A minibinder against a Sulfolobaceae DUF4143 domain-containing protein

An arginine stood out at the binding site of the target, a DUF4143 domain-containing protein from Sulfolobaceae. It projected from a helix beside leucine and alanine side chains, offering a charged tip on a long aliphatic stem. Every structure and binding outcome described here was computed, and none was measured.

Target sequence: MENAVFLKLARDNQLKGLYYIKGKDFEVDFYDEVNSRLIQVTRASDKVDEREIRGIVKAESLVQAKELLIVTYDVEGVERREGREIRMIPIYKFLLMG

Starting minibinder, 91 residues: NPKALEMMKELLETFKYLENKFLKLAKTKKAKRRIRKIGKKATKKAKKFIAEAEKRKFKSKEELFKFQDEYDNVLFEAYLGQQREVIKSHQ

Predicted structure:
């Protein structure tokens, strides 16, 4: 899943401003500098693990971002934590977005 | 799984798009030849995965996921190889 999401992001960004970030305490796969997004990828079905949601919020507190996105297997929705909106989008929609 | 097949085909198209970008960025004919060779090999492998996905019955979501991860990695490793050839051509 992560590699597919990376290739889609690389296309969207025209090969610019995309960083593969993997930290000890971070659960965030990508930082998209062009669009100021933190993007986490998970194979969650039915529900995203709370640890994934907390992880992306923690990462935002360290790396300023305008959008927090979790790419999932089949979960779609919006969660709110600490005044921040976390958007969840199924991978099949994410890959097909133009 | 029709969604899985659609995603695999879309990712191959994304890979081909990125290859065309690398070809425009590469500064030497040598780099362009290597980029095309990497892409041809990866496309051949990707088409075999797609053909298998059209025929194969996956016994579990985990079996399907492993198969899709292997497919994604073929294209991702090719992307990294092509990127390296672009970088080399600017040195």
């Amino acid at each position: 899943m992560e590699n597919a999401v990376f290739l889609k992001l690389a296309r969207d960004n025209q090969l610019k401003g995309l960083y593969y970030i993997k930290g000890k305490d971070f659960e965030v796969d990508f930082y998209d500098e062009v669009n100021s997004r933190l993007i986490q990828v998970t194979r969650a079905s039915d529900k995203v693990d709370e640890r994934e949601i907390r992880g992306i919020v923690k990462a935002e507190s360290l790396v300023q971002a305008k959008e927090l996105l979790i790419v999932t297997y089949d979960v779609e929705g919006v969660e709110r934590r600490e005044g921040r909106e976390i958007r969840m989008i199924p991978i099949y929609k994410f890959l097909l977005m133009g | 799984n029709p969604k899985a097949l659609e995603m695999m085909k879309e990712l191959l198209e994304t890979f081909k798009y990125l290859e065309n970008k690398f070809l425009k960025l590469a500064k030497t004919k040598k780099a362009k030849r290597r980029i095309r060779k990497i892409g041809k090999k990866a496309t051949k492998k990707a088409k075999k995965f797609i053909a298998e996905a059209e025929k194969r019955k996956f016994k579990s979501k985990e079996e399907l996921f492993k198969f899709q991860d292997e497919y994604d990695n073929v294209l991702f490793e090719a992307y990294l190889g092509q990127q390296r050839e672009v970088i080399k051509s600017h040195q």

That arginine, target Arg11, met Glu10, Thr14, Tyr17 and Leu18 on the binder's first helix. The binder's third helix covered the target's N-terminal region and reached target Arg43 and Tyr73. Each step was made on the incumbent, the best design up to that point, and compared with it.

When Phe65Lys was modeled in step 1, the stability of the complex was essentially unaffected. In the binder's third helix, Phe65 had rested against target Arg43 and Tyr73, and lysine kept only the tyrosine contact. An aromatic ring seemed dispensable here, but the starting design remained the incumbent.

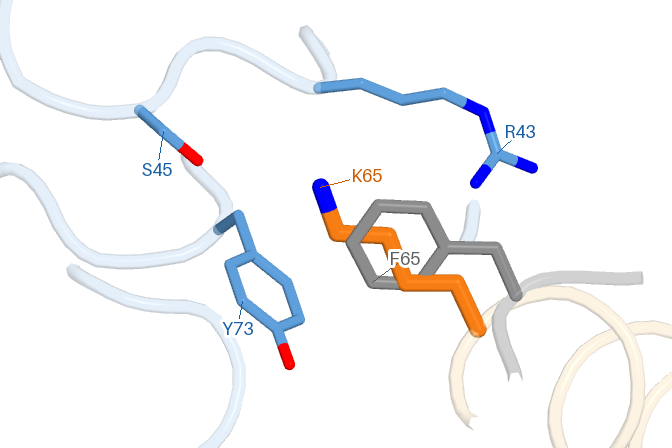
Binder Phe65Lys beside target Arg43, Ser45 and Tyr73, with the old side chain in gray, the new one in orange and target residues in blue. Throughout, dashed lines are the polar contacts of just the one model drawn; the text goes by what most predictions agree on, which may be fewer bonds.

If I had to sum up the prediction for step 2, Tyr79Leu, in a word, it would be worse. This third-helix tyrosine had spanned target Phe6, Leu7, Ala10 and Leu15, whereas leucine reached only Phe6 and Leu7. Binder Phe76 picked up target Leu7, but binder Thr14 lost its hydrogen bond to target Arg11, and binder Tyr17 its packing against target Gln14. Reduced coverage and these more distant losses may both have contributed. Tyrosine stayed.

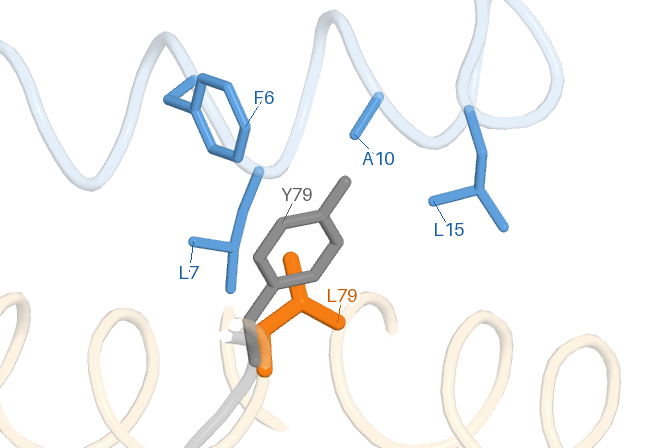
Binder Tyr79Leu with target Phe6, Leu7, Ala10 and Leu15.

After Leu11Phe and Asp72Glu, made together in step 3, the modeled interface was plausibly far less stable. Leu11 in the first helix had touched target Ala4 and Leu7, and Asp72 in the third had also met Ala4. The variant could not be placed reliably on the target. Both side chains grew, so crowding around the alanine was a reasonable guess, though neither mutation could be blamed alone. Both were dropped.

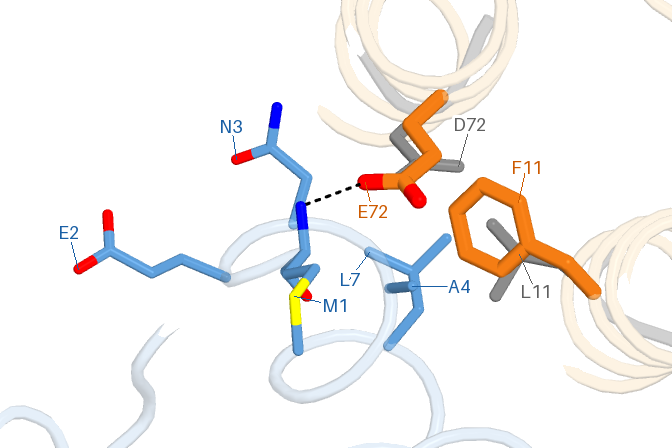
Binder Leu11Phe and Asp72Glu with target Met1, Glu2, Asn3, Ala4 and Leu7.

Benchmarked against the incumbent, the Asn1Ile variant of step 4 ranked about equally for predicted binding. The asparagine, in a loop at the binder's N-terminus, had only grazed target Tyr73, and isoleucine found no lasting partner. A hydrophobic side chain presumably had little to bury there, and it was not kept.

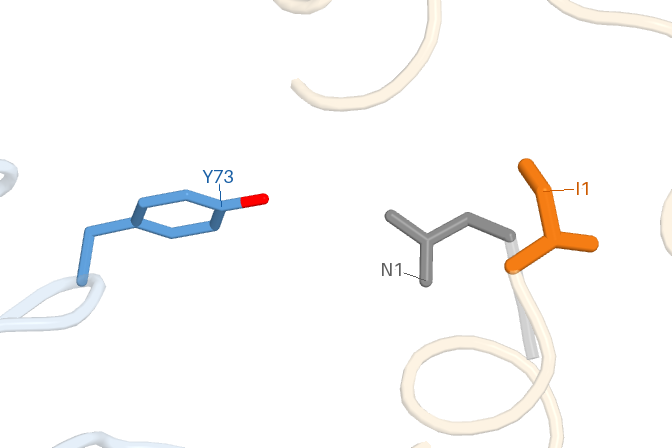
Binder Asn1Ile with target Tyr73.

Modeling Asp72Pro in step 5 left the complex about as stable as before. Proline preserved the contact with target Ala4 and added Asn3, while binder Met7, Phe65 and Tyr79 lost touch with target Ile91, Arg43 and Ala10, respectively. Proline often disrupts a helix, so its tolerance here suggested that a compact shape mattered more than the aspartate's charge. The incumbent stood.

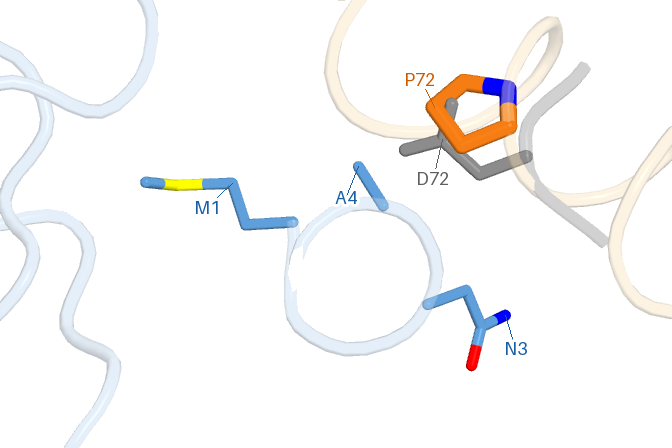
Binder Asp72Pro with target Met1, Asn3 and Ala4.

In a word, the predicted effect of Lys61Glu in step 6 was neutral. Both the old and new side chains at this third-helix position merely brushed target Ser45 and Tyr73. Such light contact probably explained why reversing the charge made so little difference, and lysine was retained.

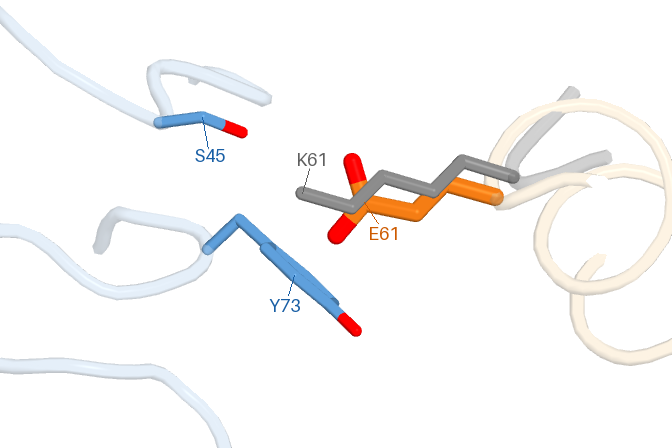
Binder Lys61Glu with target Ser45 and Tyr73.

With Phe76Pro in step 7, the computed interface looked far less stable. The phenylalanine had lain against target Asn3 and Phe6; proline kept Asn3 but exchanged Phe6 for Leu7. The hydrogen bond to the backbone of target Met1 passed from binder Asp69 to Asp72, which came away from target Ala4. Losing a large hydrophobic side chain, perhaps with distortion of this turn of the third helix, was a likely cause. The mutation was discarded.

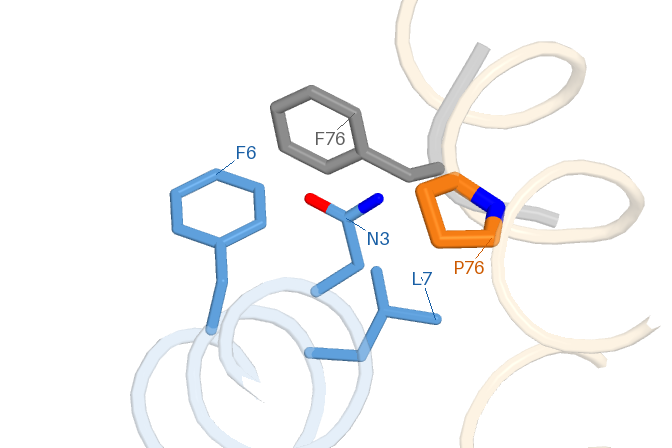
Binder Phe76Pro with target Asn3, Phe6 and Leu7.

Set against the incumbent, Thr14Trp in step 8 ranked far lower for predicted binding. The first-helix threonine had nestled against target Leu7 and Arg11 and hydrogen-bonded to the arginine. With tryptophan, no dependable bound arrangement emerged, leaving no new contacts to inspect. The indole was probably too large for the space, and the starting design still stood.

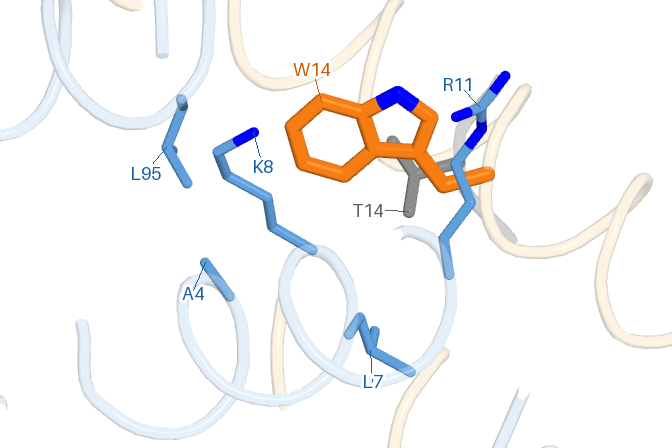
Binder Thr14Trp with target Ala4, Leu7, Lys8, Arg11 and Leu95.

When Lys66Asp was modeled in step 9, the complex was stabilized. The lysine, in the third helix, had made no consistent contact with the target, whereas aspartate formed a salt bridge with target Arg43. That arginine already paired with binder Asp69, so replacing a nearby positive charge with another carboxylate likely improved the electrostatic match. This variant became the incumbent.

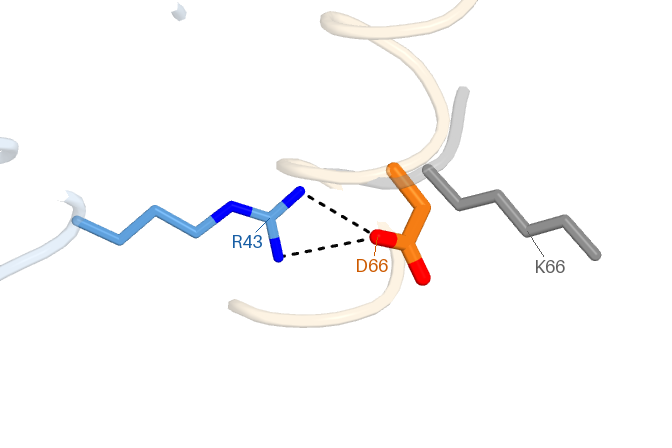
Binder Lys66Asp with target Arg43.

The word for Glu13Asp, as computed in step 10, was neutral. Glutamate at this first-helix position had been at the very edge of contact with target Arg11, and so was aspartate. Shortening a peripheral side chain while preserving its charge apparently changed little, and the mutation was not carried forward.

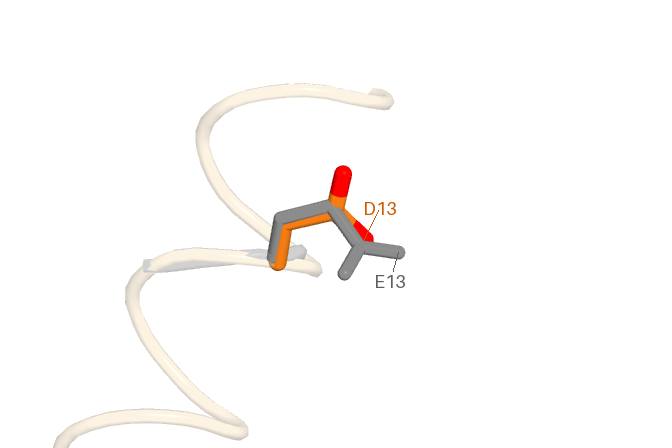
Binder Glu13Asp, with no target residue near enough to be drawn.

After Lys21Leu in step 11, the predicted interface was plausibly more stable. Lysine had hydrogen-bonded to target Gln14 from the first helix. Leucine gave up that bond and settled against both Gln14 and Leu15, the target leucine already contacted by binder Leu18 and Phe22. An exposed hydrogen bond competes with water, so extending this hydrophobic cluster may have been worth more. Leu21 joined Asp66 in the incumbent.

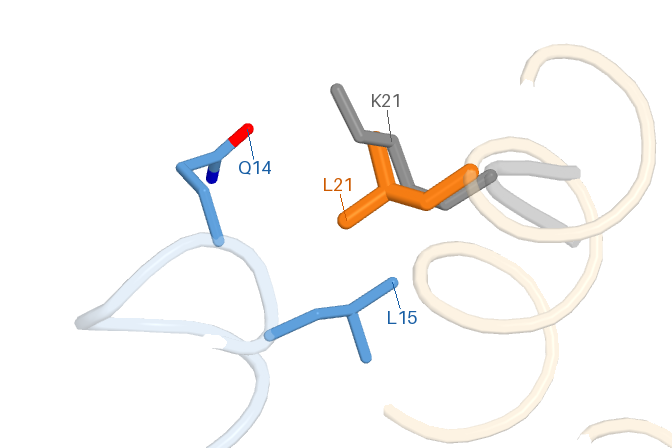
Binder Lys21Leu with target Gln14 and Leu15.

Compared with that incumbent, the Asp72Leu variant of step 12 ranked far lower for computed binding. Leucine still met target Ala4, but binder Leu11 lost target Leu7, and the hydrogen bonds from binder Asp69 to the target Met1 backbone and from binder Asn73 to target Asn3 disappeared. Since proline had been tolerated, loss of charge was an unlikely explanation. More probably, the bulkier leucine pushed neighboring contacts apart. Aspartate stayed.

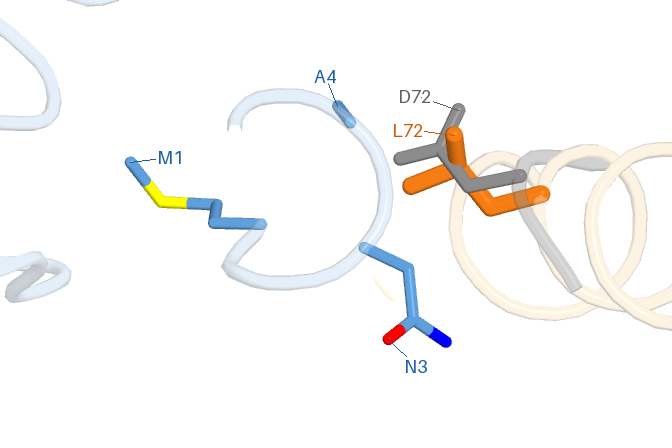
Binder Asp72Leu with target Met1, Asn3 and Ala4.

When Glu6Ala and Thr14Ile were modeled together in step 13, the complex was stabilized. Alanine in the first helix largely gave up the glutamate's contact with target Leu96. Isoleucine lost the threonine's hydrogen bond to target Arg11 but stayed against Leu7 and Arg11 and also reached Lys8. Branched like threonine but wholly nonpolar, it may have suited the leucine and the aliphatic stems of the basic residues. Neither mutation was tested alone, so the gain belonged to the pair, and both entered the incumbent.

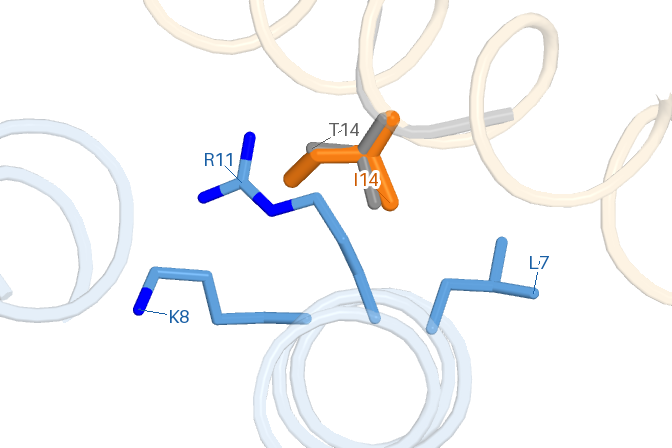
Binder Thr14Ile with target Leu7, Lys8 and Arg11.

Summed up in a word, the prediction for Phe76Met in step 14 was neutral. Methionine maintained the contacts with target Asn3 and Phe6 and added Leu7, while binder Asn73 lost its hydrogen bond to target Asn3. Taken with the proline result, this suggested that the position needed a sizable, helix-compatible hydrophobic residue, aromatic or otherwise. Phenylalanine remained.

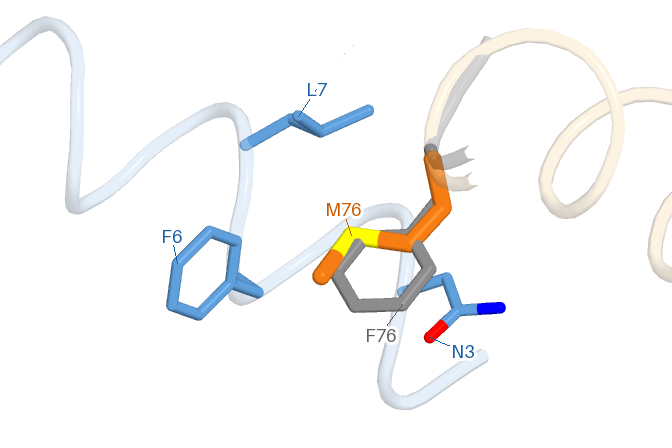
Binder Phe76Met with target Asn3, Phe6 and Leu7.

Following Ile14Lys in step 15, the interface was expected to be far less stable. Lysine still lay along target Lys8 and Arg11 and gained a hydrogen bond to the backbone of target Leu95, but it abandoned Leu7 and put a positive charge close to Arg11. The salt bridge from binder Glu10 to that arginine also vanished. Repulsion and lost hydrophobic contact probably outweighed the new bond, and the mutation was rejected.

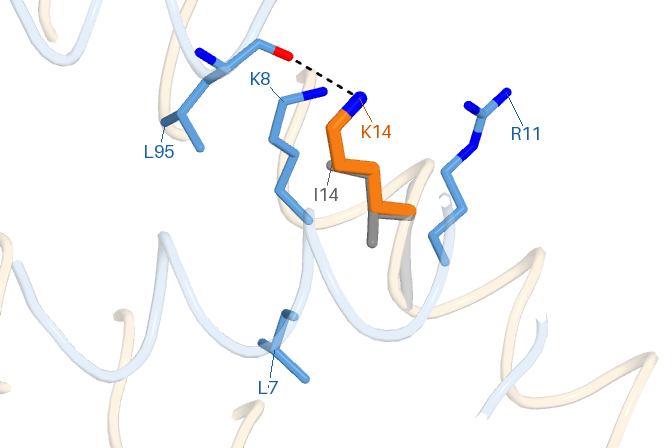
Binder Ile14Lys with target Leu7, Lys8, Arg11 and Leu95.

Benchmarked against the incumbent, Ile14Gln in step 16 ranked lower for predicted binding. Glutamine touched only target Arg11, giving up Leu7 and Lys8, and binder Glu10 again lost its salt bridge. A setback with an uncharged residue suggested that nonpolar packing mattered in itself, and that lysine's charge had added a further penalty. Isoleucine was kept.

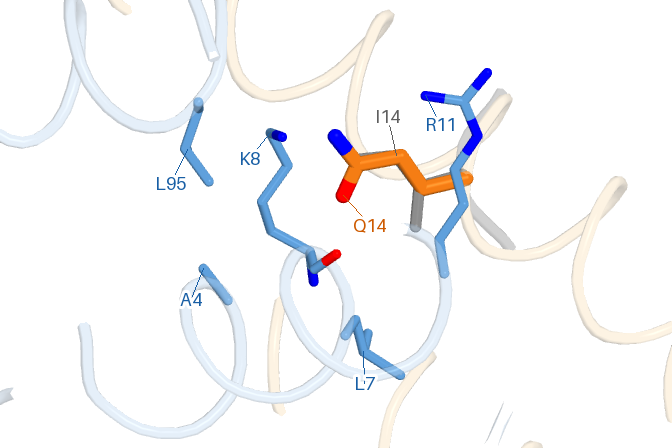
Binder Ile14Gln with target Ala4, Leu7, Lys8, Arg11 and Leu95.

When Lys3Trp and Tyr79Lys were modeled in step 17, the stability of the complex was about unchanged. Tryptophan in the first helix kept the contact with target Tyr92 and added Leu96, while Lys79 retained target Leu7 but lost Phe6 and Leu15. Binder Asn1 gained a hydrogen bond to target Tyr73, binder Leu18 lost target Leu7, and binder Lys61 lost a salt bridge it had by then formed with target Asp74. Gains may have offset losses, but the mutations' effects could not be separated. Neither was adopted.

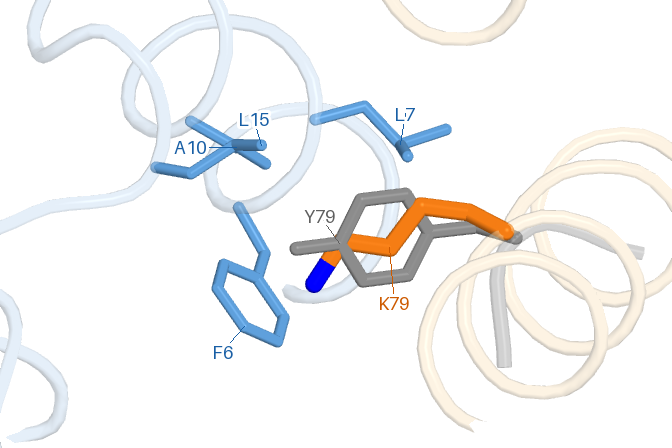
Binder Tyr79Lys with target Phe6, Leu7, Ala10 and Leu15.

The best design overall was the incumbent from step 13, carrying Glu6Ala, Thr14Ile, Lys21Leu and Lys66Asp. It ranked far above the start for predicted binding, and its interface was modeled with confidence.

Final sequence: NPKALAMMKELLEIFKYLENLFLKLAKTKKAKRRIRKIGKKATKKAKKFIAEAEKRKFKSKEELFDFQDEYDNVLFEAYLGQQREVIKSHQ

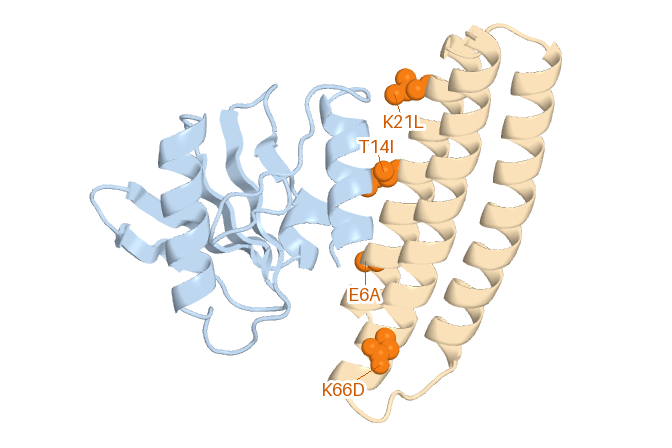
The whole final complex, with the target in pale blue, the binder in pale orange and side chains that differ from the start as orange spheres.

The predictions favored a hydrophobic binder face along target Ala4, Leu7, Ala10 and Leu15, supplied by binder Leu11, Ile14, Leu18, Leu21 and Phe22. The best variant had a modest, branched nonpolar residue at position 14, and leucine outranked lysine at 21. Near target Phe6, the models accepted phenylalanine or methionine at binder position 76 and preferred tyrosine to leucine at 79. Binder Met7 covered target Ile91, Tyr92 and Leu95, although, like Leu18 and Phe22, it was never varied.

Around that face, the predictions favored acidic partners for the target's arginines: binder Glu10 for Arg11, and binder Asp66 and Asp69 for Arg43. Of these, only Asp66 was tested directly, and its salt bridge was not among the final model's contacts. Binder positions 1, 13, 61 and 65 tolerated the substitutions tried, while 72 appeared to need a compact side chain. The choices the models disfavored most were tryptophan or lysine at 14, leucine at 72, proline at 76, and enlarging 11 and 72 together, with smaller penalties for glutamine at 14 and leucine at 79.